# Designing an antibody against an SRPBCC domain-containing protein

The target is an SRPBCC domain-containing protein from *Ilumatobacter* sp.

Target sequence: MSAAGRAVSPVDVTTVVELTVEIDAPPAAVYDLWTTADGLCAWWGVAASVDVRVGGSIEVDIDGEHVMIGEFLELDPPHRLAMTFGWRDGELPPGASTVEVTFDPRAGGGTTVTLRHAGLPVDFVDSHVRGWAHFLGEPFHRAGSA

Starting antibody, heavy and light variable domains: VH: QVQLVQSGAEVKKPGSSVKVSCKASGGSINNFAISWVRQAPGQGLEWMGWIIPLYGVTNYAQKFQGRVIITADESSNTAYMELNSLKSEDTAVYYCAKRNIGKPETEEEEEERYRGIWGQGTMVTVSS VL: DIVLTQTPLSLPVSLGDQASISCRSSQSLGDYFGFSEFHWYLQKPGQSPKLLIYKVSNRLSGVPDRFSGSGSGTDFTLKISRVEAEDLGVYFCSQIGLGQRTTFGAGTKLELK

Folding the sequences together gives this model.
């Protein structure tokens, strides 16, 4: 069976960003960091607004200028969420990509958080790897320790 | 039009603290991100941190983390920068600068956002 | 943190000369969700810095069209097509990046020969 005559889109091959981090907090507390305005502002934004239901909106103002706009696709607290993802202003508009996050308990306490960001055009992959690595690094660990 | 007016020059001893004020007029500090930037004599510019008074959040440059405290007082429309444990290397002119928060709706608003109005600067001299 | 390296640090000119100032970023600007912004400032003696060019190439109102900015990624350039006396001073490049964290280049002193 040959792939001859079928184009493989760079988006289909290279669109998934995946990061895994470990946080010293129980899954429910870490889940709240993604589903409350105070939680989102502890690691990601300077202001946030959330309507925590399937079809509800999530908006995060990162720095007084750049606003992420999403819509919840799945909510399974404290284990999993999924949302659409995009920037209010720019070339990756709301609805153009999706973010899935899982929150798995660790033996001995804590949570393994896995983020998958799919549907990114290839030109946005590196910037979003770096963006997620930054915020899910020191800021997220600090917020989980509170 | 927005203006930022800073407190006057200060002479300080090593180990002490300084608190520089930055009073806004022509606009509410709740519309701004206020950055603090310093410049040692004959040297370049060094960003120290910012505050967004509307949200009550700060972000500090790593070099100054633990020594700098940036605050704002909405009632007096004034931002403050306090630098503790002063050393002679902290001798510099300290500037506040503003940038509008929020999305600009017009070209005029966009330009105003980036214009980056700066205060006149406050000389802080640290000498024994 | 992002480091901005300006060259040259001193640029002696005659009035009417073309001047070119380079600023190189230690990381590609736009890699942190695409948020990084790049600006040029002029500081005259005894004054605070003043914005000239925002977002790489946009001249602030009142800035003469002899100033132009260009660049992307890691390499940025400010050009002055015909230097006038009022253009003398120190030019700083600046970036505002992730979390509105700011860095500056060391400055380029534009001065008469």
């Amino acid at each position: 069976m040959s792939a001859a005559g079928r184009a493989v889109s760079p988006v289909d091959v290279t669109t998934v960003v995946e990061l895994t981090v470990e946080i010293d907090a129980p899954p429910a507390a870490v889940y709240d960091l993604w589903t409350t305005a105070d939680g989102l502002c502890a690691w990601w934004g300077v202001a946030a607004s959330v309507d925590v239901r399937v079809g509800g909106s999530i908006e995060v103002d990162i720095d007084g200028e750049h606003v992420m706009i999403g819509e919840f696709l799945e909510l399974d607290p404290p284990h999993r969420l999924a949302m659409t993802f995009g920037w209010r202003d720019g070339e990756l508009p709301p609805g153009a990509s999706t973010v899935e996050v899982t929150f798995d308990p660790r033996a001995g306490g804590g949570t393994t958080v896995t983020l998958r960001h799919a549907g990114l055009p290839v030109d946005f992959v590196d910037s979003h790897v770096r963006g997620w690595a930054h915020f899910l690094g020191e800021p997220f660990h600090r917020a989980g320790s509170a | 039009q927005v203006q930022l007016v800073q407190s006057g020059a200060e002479v300080k001893k090593p180990g002490s603290s300084v608190k520089v004020s930055c009073k806004a007029s022509g606009g509410s500090i709740n519309n701004f991100a206020i950055s603090w930037v310093r410049q040692a004599p004959g040297q370049g510019l060094e960003w120290m941190g910012w505050i967004i008074p509307l949200y009550g959040v700060t972000n500090y440059a790593q070099k100054f983390q633990g020594r700098v405290i940036i605050t704002a007082d909405e009632s007096s429309n004034t931002a403050y920068m306090e630098l503790n444990s002063l050393k002679s290397e902290d001798t510099a002119v300290y500037y506040c600068a503003k940038r509008n928060i929020g999305k600009p709706e017009t070209e005029e608003e966009e330009e105003e956002r980036y214009r980056g109005i700066w205060g006149q600067g406050t000389m802080v001299t640290v000498s024994s | 943190d992002i480091v901005l390296t300006q060259t040259p640090l001193s640029l002696p000119v005659s009035l009417g000369d073309q001047a070119s100032i380079s600023c190189r970023s230690s990381q590609s600007l736009g890699d942190y969700f695409g948020f990084s912004e790049f600006h040029w400032y002029l500081q005259k003696p005894g004054q605070s810095p003043k914005l000239l060019i925002y977002k790489v190439s946009n001249r602030l109102s009142g800035v003469p069209d002899r100033f132009s900015g260009s660049g992307s990624g890691t390499d940025f350039t400010l050009k002055i097509s015909r230097v006038e006396a009022e253009d003398l001073g120190v030019y700083f490049c600046s970036q505002i990046g992730l979390g509105q964290r700011t860095t500056f280049g060391a400055g380029t002193k534009l001065e008469l020969k």

Nothing here has been tested at the bench: the structures and the binding outcomes alike are computed predictions.

## 1. Heavy-chain p.Arg99Tyr

The first mutant changed heavy-chain Arg99, counting residues sequentially along each chain. Arg99 sits in CDR-H3, where its positive charge formed a salt bridge with the target's Glu65. The template here was the starting antibody.

Under p.Arg99Tyr, binding to the target was predicted to be worse, so the template stayed as it was. The new tyrosine could not be placed with confidence. A likely reason is charge: tyrosine is neutral and cannot replace arginine's ionic pairing with Glu65.

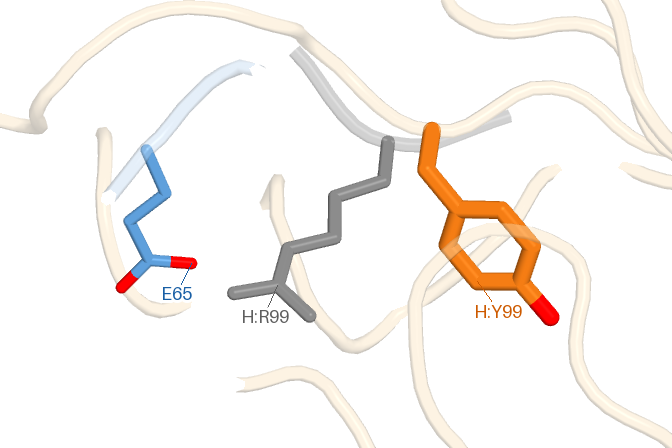
Heavy-chain p.Arg99Tyr near target Glu65, with the old side chain in gray, the new one in orange and the target in blue. Each close-up shows one of several predicted models, with close polar atoms joined by dashes; some don't hold up in repeat predictions, and the text doesn't count them.

## 2. Light-chain p.Gly30Asn with p.Leu98Ser

This mutant carried two light-chain edits. Gly30, in CDR-L1, only grazed the target's Ser127. Leu98, in CDR-L3, rested against target His134 and Phe135, offering them a greasy surface.

The p.Gly30Asn and p.Leu98Ser variant was predicted to bind the target less tightly than the template, which was kept. Neither new side chain settled into a reliable position. Serine is smaller and more polar than leucine, so a weaker hydrophobic contact with Phe135 may have contributed, but the pair was tested together and the blame cannot be divided.

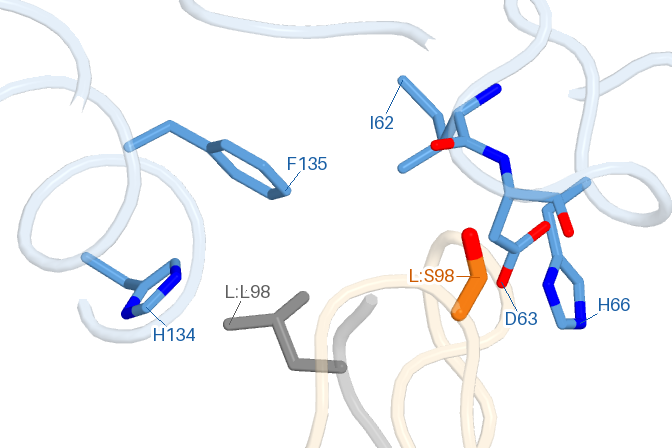
Light-chain p.Leu98Ser beside target Ile62, Asp63, His66, His134 and Phe135.

## 3. Light-chain p.Leu98Ser with p.Gly99Asn

Here p.Leu98Ser was paired with a change at its neighbor. In the template, Leu98 again lay against target His134 and Phe135, while Gly99 made only marginal contact with the target's Asp63.

Predicted standing of p.Leu98Ser plus p.Gly99Asn against the template: it underperformed, and neither edit was kept. The model gave no dependable position for Ser98 or Asn99. Losing leucine's hydrophobic bulk is again a plausible cost, though the asparagine may have added its own.

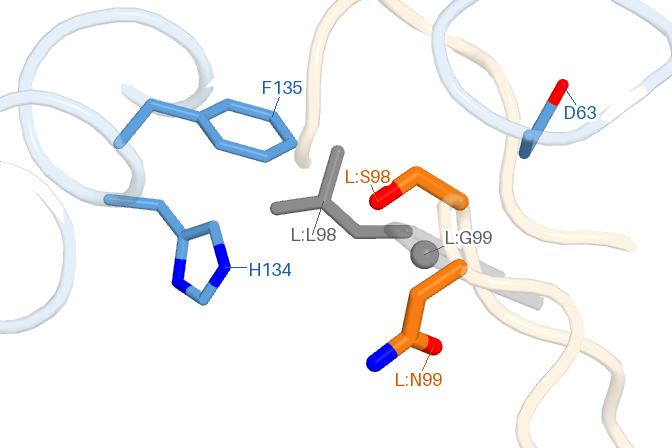
Light-chain p.Leu98Ser and p.Gly99Asn near target Asp63, His134 and Phe135.

## 4. Heavy-chain p.Gly102Asp with light-chain p.Asp31Leu

This mutant combined one edit in each chain. Heavy-chain Gly102, in CDR-H3, brushed the target's Gly64. Light-chain Asp31, in CDR-L1, lay against target Arg130 and formed a salt bridge with it.

Under p.Gly102Asp and p.Asp31Leu, binding to the target was predicted to be better, and both edits were carried into a new template. Asp102 made no steady contact with the target. Leu31 still packed against Arg130, without the salt bridge, and light-chain Tyr32 now also reached target Gly131. The contacts do not really explain the gain, since an ionic pair was given up, and neither edit can claim it alone.

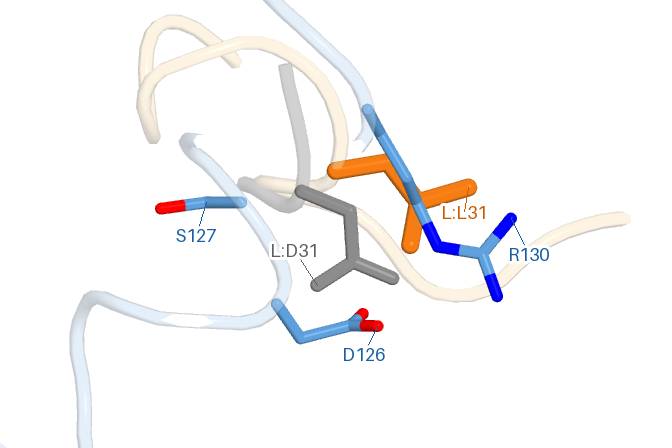
Light-chain p.Asp31Leu near target Asp126, Ser127 and Arg130.

## 5. Heavy-chain p.Lys103Glu

Heavy-chain Lys103 is another CDR-H3 residue. It lay along target Arg88 and Asp89, with its positive charge in a salt bridge to Asp89. The edit reversed that charge.

The p.Lys103Glu variant was predicted to bind the target far less tightly than the template, which did not change. Glu103 had no trustworthy position in the model. The probable cause is simple: a negative side chain cannot pair with Asp89 and should be repelled by it.

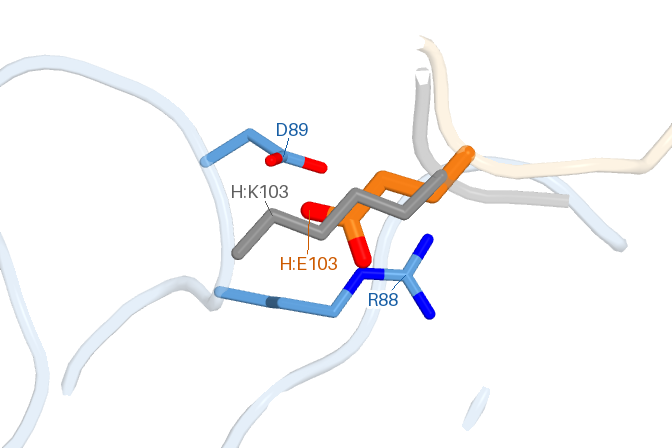
Heavy-chain p.Lys103Glu beside target Arg88 and Asp89.

## 6. Light-chain p.Gly30Asn

This mutant tested p.Gly30Asn by itself. Gly30, which has no side chain, just touched the target's Ser127.

Predicted standing of p.Gly30Asn against the template: it underperformed, and glycine was retained. Asn30 made only faint contacts, with target Asp123, Asp126, Ser127 and Arg130. Meanwhile, light-chain Tyr32 lost its packing against Arg130 and Gly131. The added side chain may have disturbed its neighbor while earning little in return.

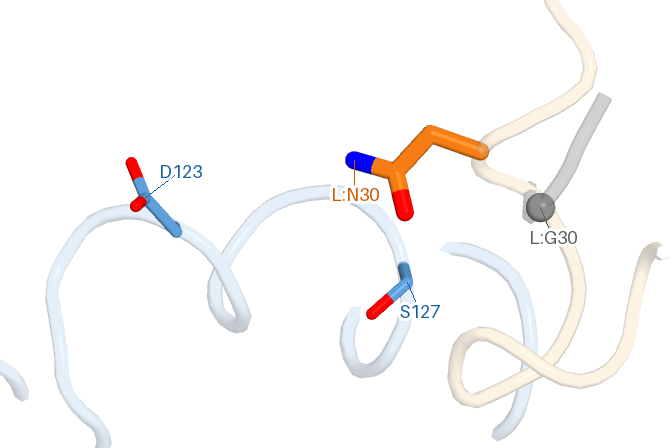
Light-chain p.Gly30Asn near target Asp123 and Ser127.

## 7. Heavy-chain p.Lys103Glu with light-chain p.Tyr32Leu

Here the charge reversal at heavy-chain Lys103 was joined by an edit in CDR-L1. Lys103 packed on target Arg88 and Asp89 and held its salt bridge with Asp89. Light-chain Tyr32 lay across target Arg130, Gly131 and His134.

Under p.Lys103Glu and p.Tyr32Leu, binding to the target was predicted to be far worse, and the template was left alone. Neither replacement was positioned confidently. Repulsion between Glu103 and Asp89 would fit the size of the drop, but this mutant does not show what the leucine did.

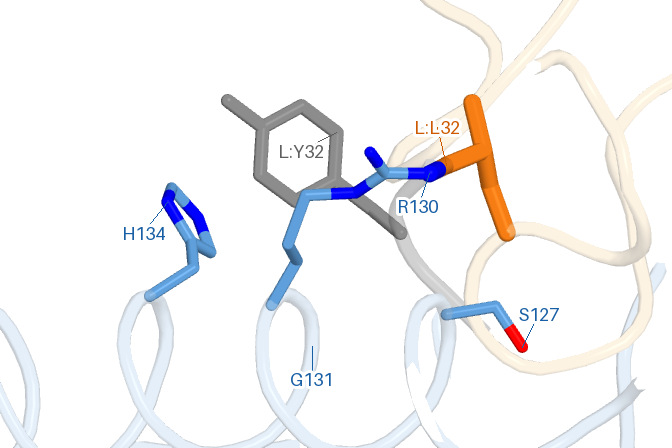
Light-chain p.Tyr32Leu near target Ser127, Arg130, Gly131 and His134.

## 8. Heavy-chain p.Asp102Gly with light-chain p.Tyr32Leu

One edit returned heavy-chain position 102 to its original glycine; the other again replaced light-chain Tyr32. Asp102 had no steady contact with the target, whereas Tyr32 packed on target Arg130, Gly131 and His134.

The p.Asp102Gly and p.Tyr32Leu variant was predicted to bind the target less tightly than the template, so Asp102 and Tyr32 both remained. Gly102 gained a backbone-to-backbone hydrogen bond with target Gly64, and Leu32 kept all three of tyrosine's contacts. Light-chain Gln100 lost its packing against target Glu65. That is a small loss set against a new hydrogen bond, so the contacts give no clear reason for the result.

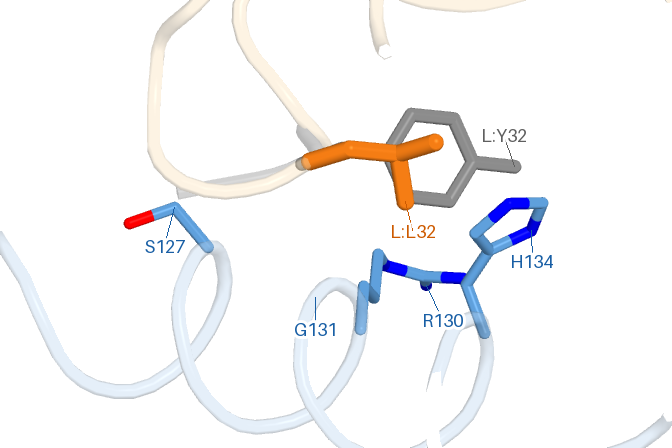
Light-chain p.Tyr32Leu, from the mutant that also carried p.Asp102Gly, near target Ser127, Arg130, Gly131 and His134.

## 9. Light-chain p.Leu31Asp

This edit put the original aspartate back at light-chain position 31. In the template, Leu31 packed against the target's Arg130.

Predicted standing of p.Leu31Asp against the template: it roughly matched it, and the template kept its leucine. Asp31 also packed on Arg130, this time without a salt bridge. Since both side chains could lie against the arginine, the model may simply have had little reason to prefer either.

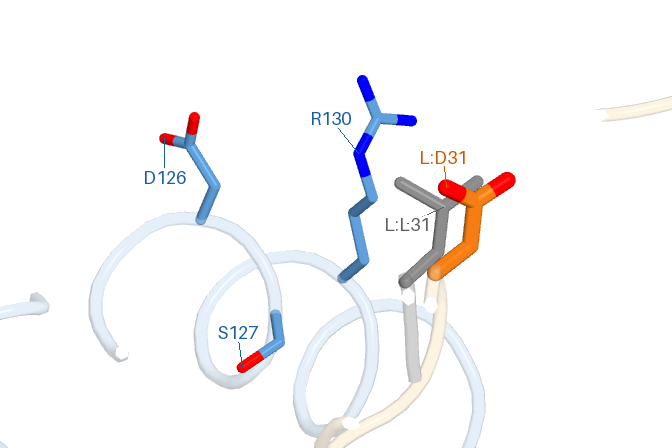
Light-chain p.Leu31Asp near target Asp126, Ser127 and Arg130.

## 10. Heavy-chain p.Ile101Gly

Heavy-chain Ile101 sits in CDR-H3 and came only marginally close to target Gly64 and Arg88. The edit removed its side chain entirely.

Under p.Ile101Gly, binding to the target was predicted to be better, and Gly101 joined the template. The glycine itself made no steady contact. The visible change was elsewhere: heavy-chain Arg113 no longer sat close to target Arg88, a pairing of like charges. Relief of that repulsion is a reasonable, if unproven, explanation.

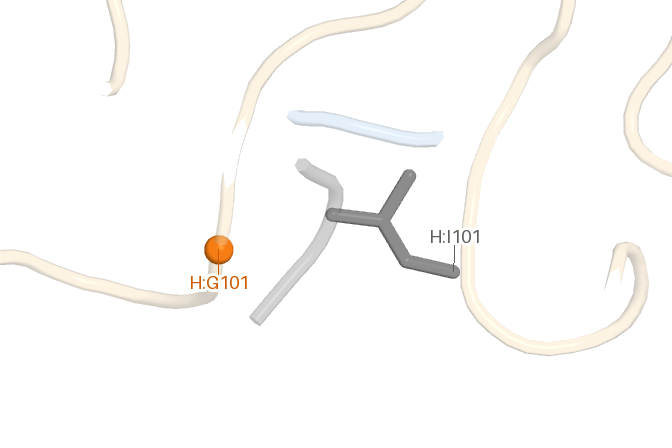
Heavy-chain p.Ile101Gly, with no target residue close enough to be drawn.

## 11. Heavy-chain p.Arg113Ser with light-chain p.Tyr32Phe

Heavy-chain Arg113, in CDR-H3, formed a salt bridge with the target's Glu65. Light-chain Tyr32 packed on target Arg130, Gly131 and His134. The first edit removed a charge; the second removed only a hydroxyl group.

The p.Arg113Ser and p.Tyr32Phe variant was predicted to bind the target far less tightly than the template, which carried on unchanged. Neither Ser113 nor Phe32 was modelled with confidence. Serine cannot form an ionic pair with Glu65, which may account for much of the loss, but the two edits were not separated.

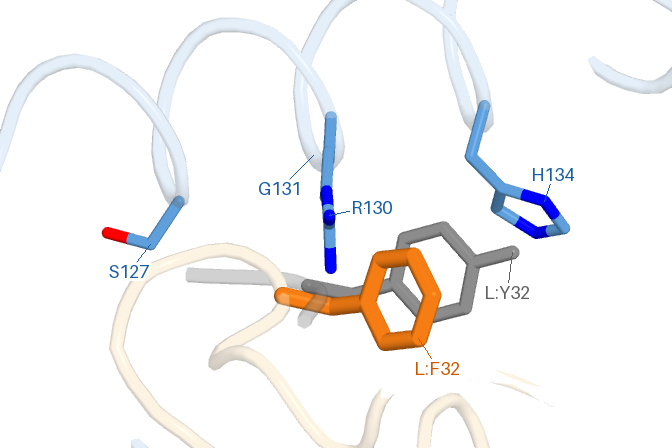
Light-chain p.Tyr32Phe near target Ser127, Arg130, Gly131 and His134.

## 12. Light-chain p.Phe35His with p.Gly99Asp

Both edits were in the light chain. Phe35, in CDR-L1, packed against target Ile62, His66 and Trp87. Gly99, in CDR-L3, barely reached the target's Asp63.

Predicted standing of p.Phe35His plus p.Gly99Asp against the template: it underperformed by a wide margin, and both edits were dropped. The model could not settle either new side chain. Histidine is more polar than phenylalanine, and an aspartate here would bring a second negative charge near Asp63; either could have hurt.

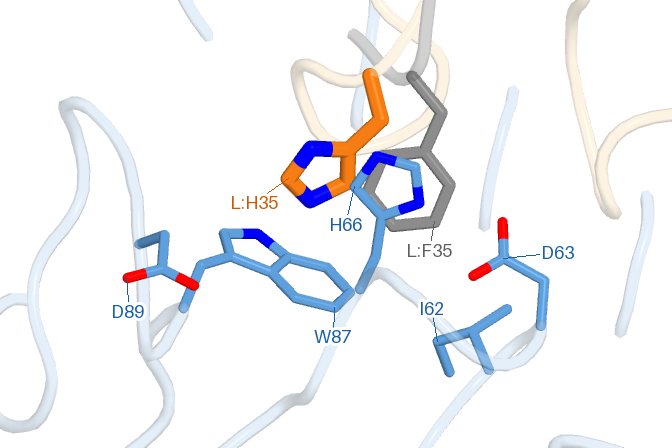
Light-chain p.Phe35His near target Ile62, Asp63, His66, Trp87 and Asp89.

## 13. Light-chain p.Tyr32Leu

This mutant made the tyrosine-to-leucine change at light-chain position 32 with no companion edit. Tyr32 was packed on target Arg130, Gly131 and His134.

Under p.Tyr32Leu, binding to the target was predicted to be better, and Leu32 entered the template. It held the same three contacts. Nearby, the light-chain Gly99 backbone gained a hydrogen bond to target Asp63, and the Gln100 side chain gained one to Asp63's backbone, though Gln100 no longer packed on that residue. Leucine's nonpolar bulk seems sufficient at position 32, and the new hydrogen bonds may have helped.

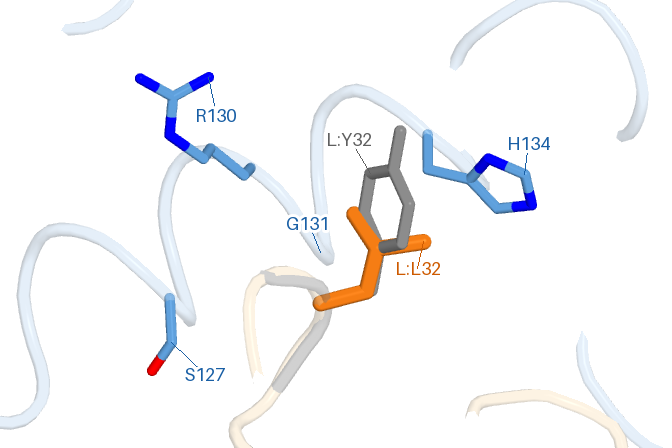
Light-chain p.Tyr32Leu near target Ser127, Arg130, Gly131 and His134.

## 14. Light-chain p.Phe33Leu

Light-chain Phe33, in CDR-L1, was packed among target Trp87, His128, Gly131, Trp132 and Phe135. Its backbone also shared a hydrogen bond with the backbone of target Ser127.

The p.Phe33Leu variant was predicted to bind the target far less tightly than the template, so phenylalanine stayed. Leu33 was not placed reliably. Leucine is hydrophobic too, but it is smaller and has no aromatic ring, so it probably fills this largely aromatic site less well.

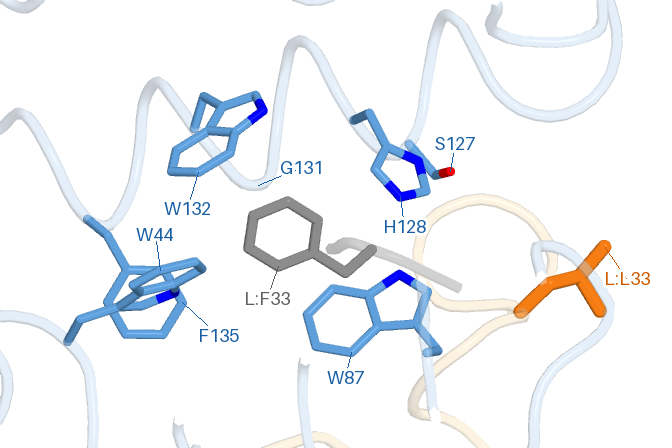
Light-chain p.Phe33Leu near target Trp44, Trp87, Ser127, His128, Gly131, Trp132 and Phe135.

## 15. Heavy-chain p.Lys103Glu

The charge reversal at heavy-chain position 103 was tried on the updated template, where Lys103 packed on the target's Asp89 and formed a salt bridge with it.

Predicted standing of p.Lys103Glu against the template: it underperformed, and lysine was kept. This time Glu103 did find a partner, packing on target Arg88 and forming a salt bridge with it. Heavy-chain Tyr55 also gained a hydrogen bond to target Asp61. However, Glu103 remained close to Asp89, and that like-charge contact may have outweighed the gains.

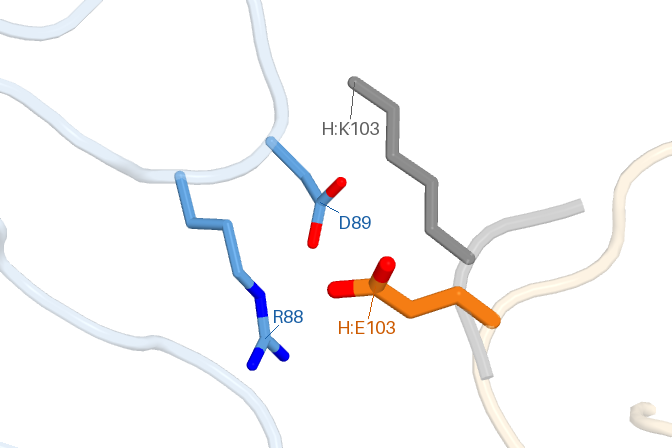
Heavy-chain p.Lys103Glu between target Arg88 and Asp89.

## 16. Light-chain p.Gly30Asn

This edit, too, was repeated on the updated template. Gly30 still did no more than graze the target's Ser127.

Under p.Gly30Asn, binding to the target was predicted to be worse, and the template kept its glycine. Asn30 touched Ser127 just as lightly. The heavy-chain Asn100 side chain gained a hydrogen bond to the backbone of target Gly64, and light-chain Gln100 packed on target Asp63. In exchange, the hydrogen bonds from light-chain Gly99 and Gln100 to Asp63 disappeared, which may explain the loss.

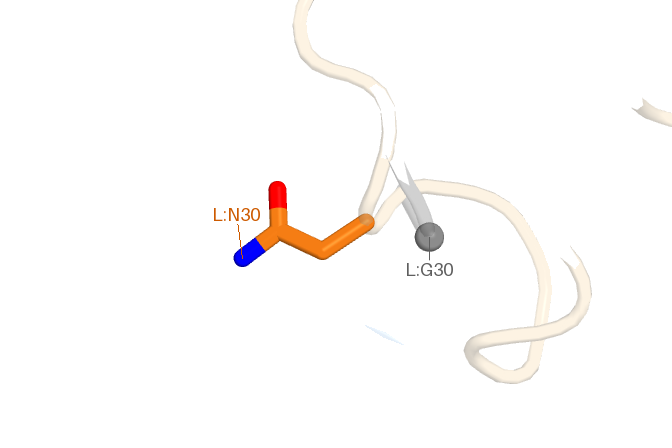
Light-chain p.Gly30Asn, with no target residue close enough to be drawn.

## The final design

The best design carried four edits: heavy-chain p.Ile101Gly and p.Gly102Asp, and light-chain p.Asp31Leu and p.Tyr32Leu. It was predicted to bind far better than the starting antibody, with moderate confidence in the modelled interface.

Final antibody, heavy and light variable domains: VH: QVQLVQSGAEVKKPGSSVKVSCKASGGSINNFAISWVRQAPGQGLEWMGWIIPLYGVTNYAQKFQGRVIITADESSNTAYMELNSLKSEDTAVYYCAKRNGDKPETEEEEEERYRGIWGQGTMVTVSS VL: DIVLTQTPLSLPVSLGDQASISCRSSQSLGLLFGFSEFHWYLQKPGQSPKLLIYKVSNRLSGVPDRFSGSGSGTDFTLKISRVEAEDLGVYFCSQIGLGQRTTFGAGTKLELK

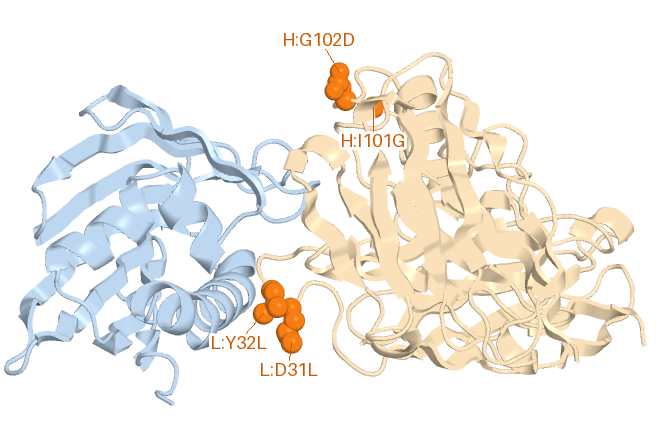
The whole final complex, with the target in pale blue, the binder in pale orange and the side chains that differ from the start as orange spheres.

## What this target wants from a binder

The predictions favored a binder that joins a hydrophobic light-chain contact to a positively charged heavy-chain one.

On the light chain, position 33 needs a large aromatic side chain: phenylalanine sat among Trp87, His128, Trp132 and Phe135, and even leucine was predicted to be much worse. Phenylalanine at 35 and leucine at 98 look valuable for similar reasons, but they were changed only alongside other edits. Position 32 accepted leucine in place of tyrosine, with a predicted gain when tested alone. Position 31 was tolerant, with leucine and aspartate about equal. Glycine is the safer choice at 30, where asparagine never helped, and probably at 99, where both replacements came in losing pairs.

On the heavy chain, the target's acidic residues call for positive charge. Arg99 pairs with Glu65, and Lys103 pairs with Asp89. Arg113 also pairs with Glu65, though its importance was never isolated. Glutamate at 103 was unfavorable every time, even when it found Arg88. Glycine at 101 was favored over isoleucine, while the value of aspartate at 102 remains uncertain.

What to avoid, then, is negative charge facing Asp89, loss of the positive charge facing Glu65, and small or polar replacements where the binder meets the target's aromatic residues.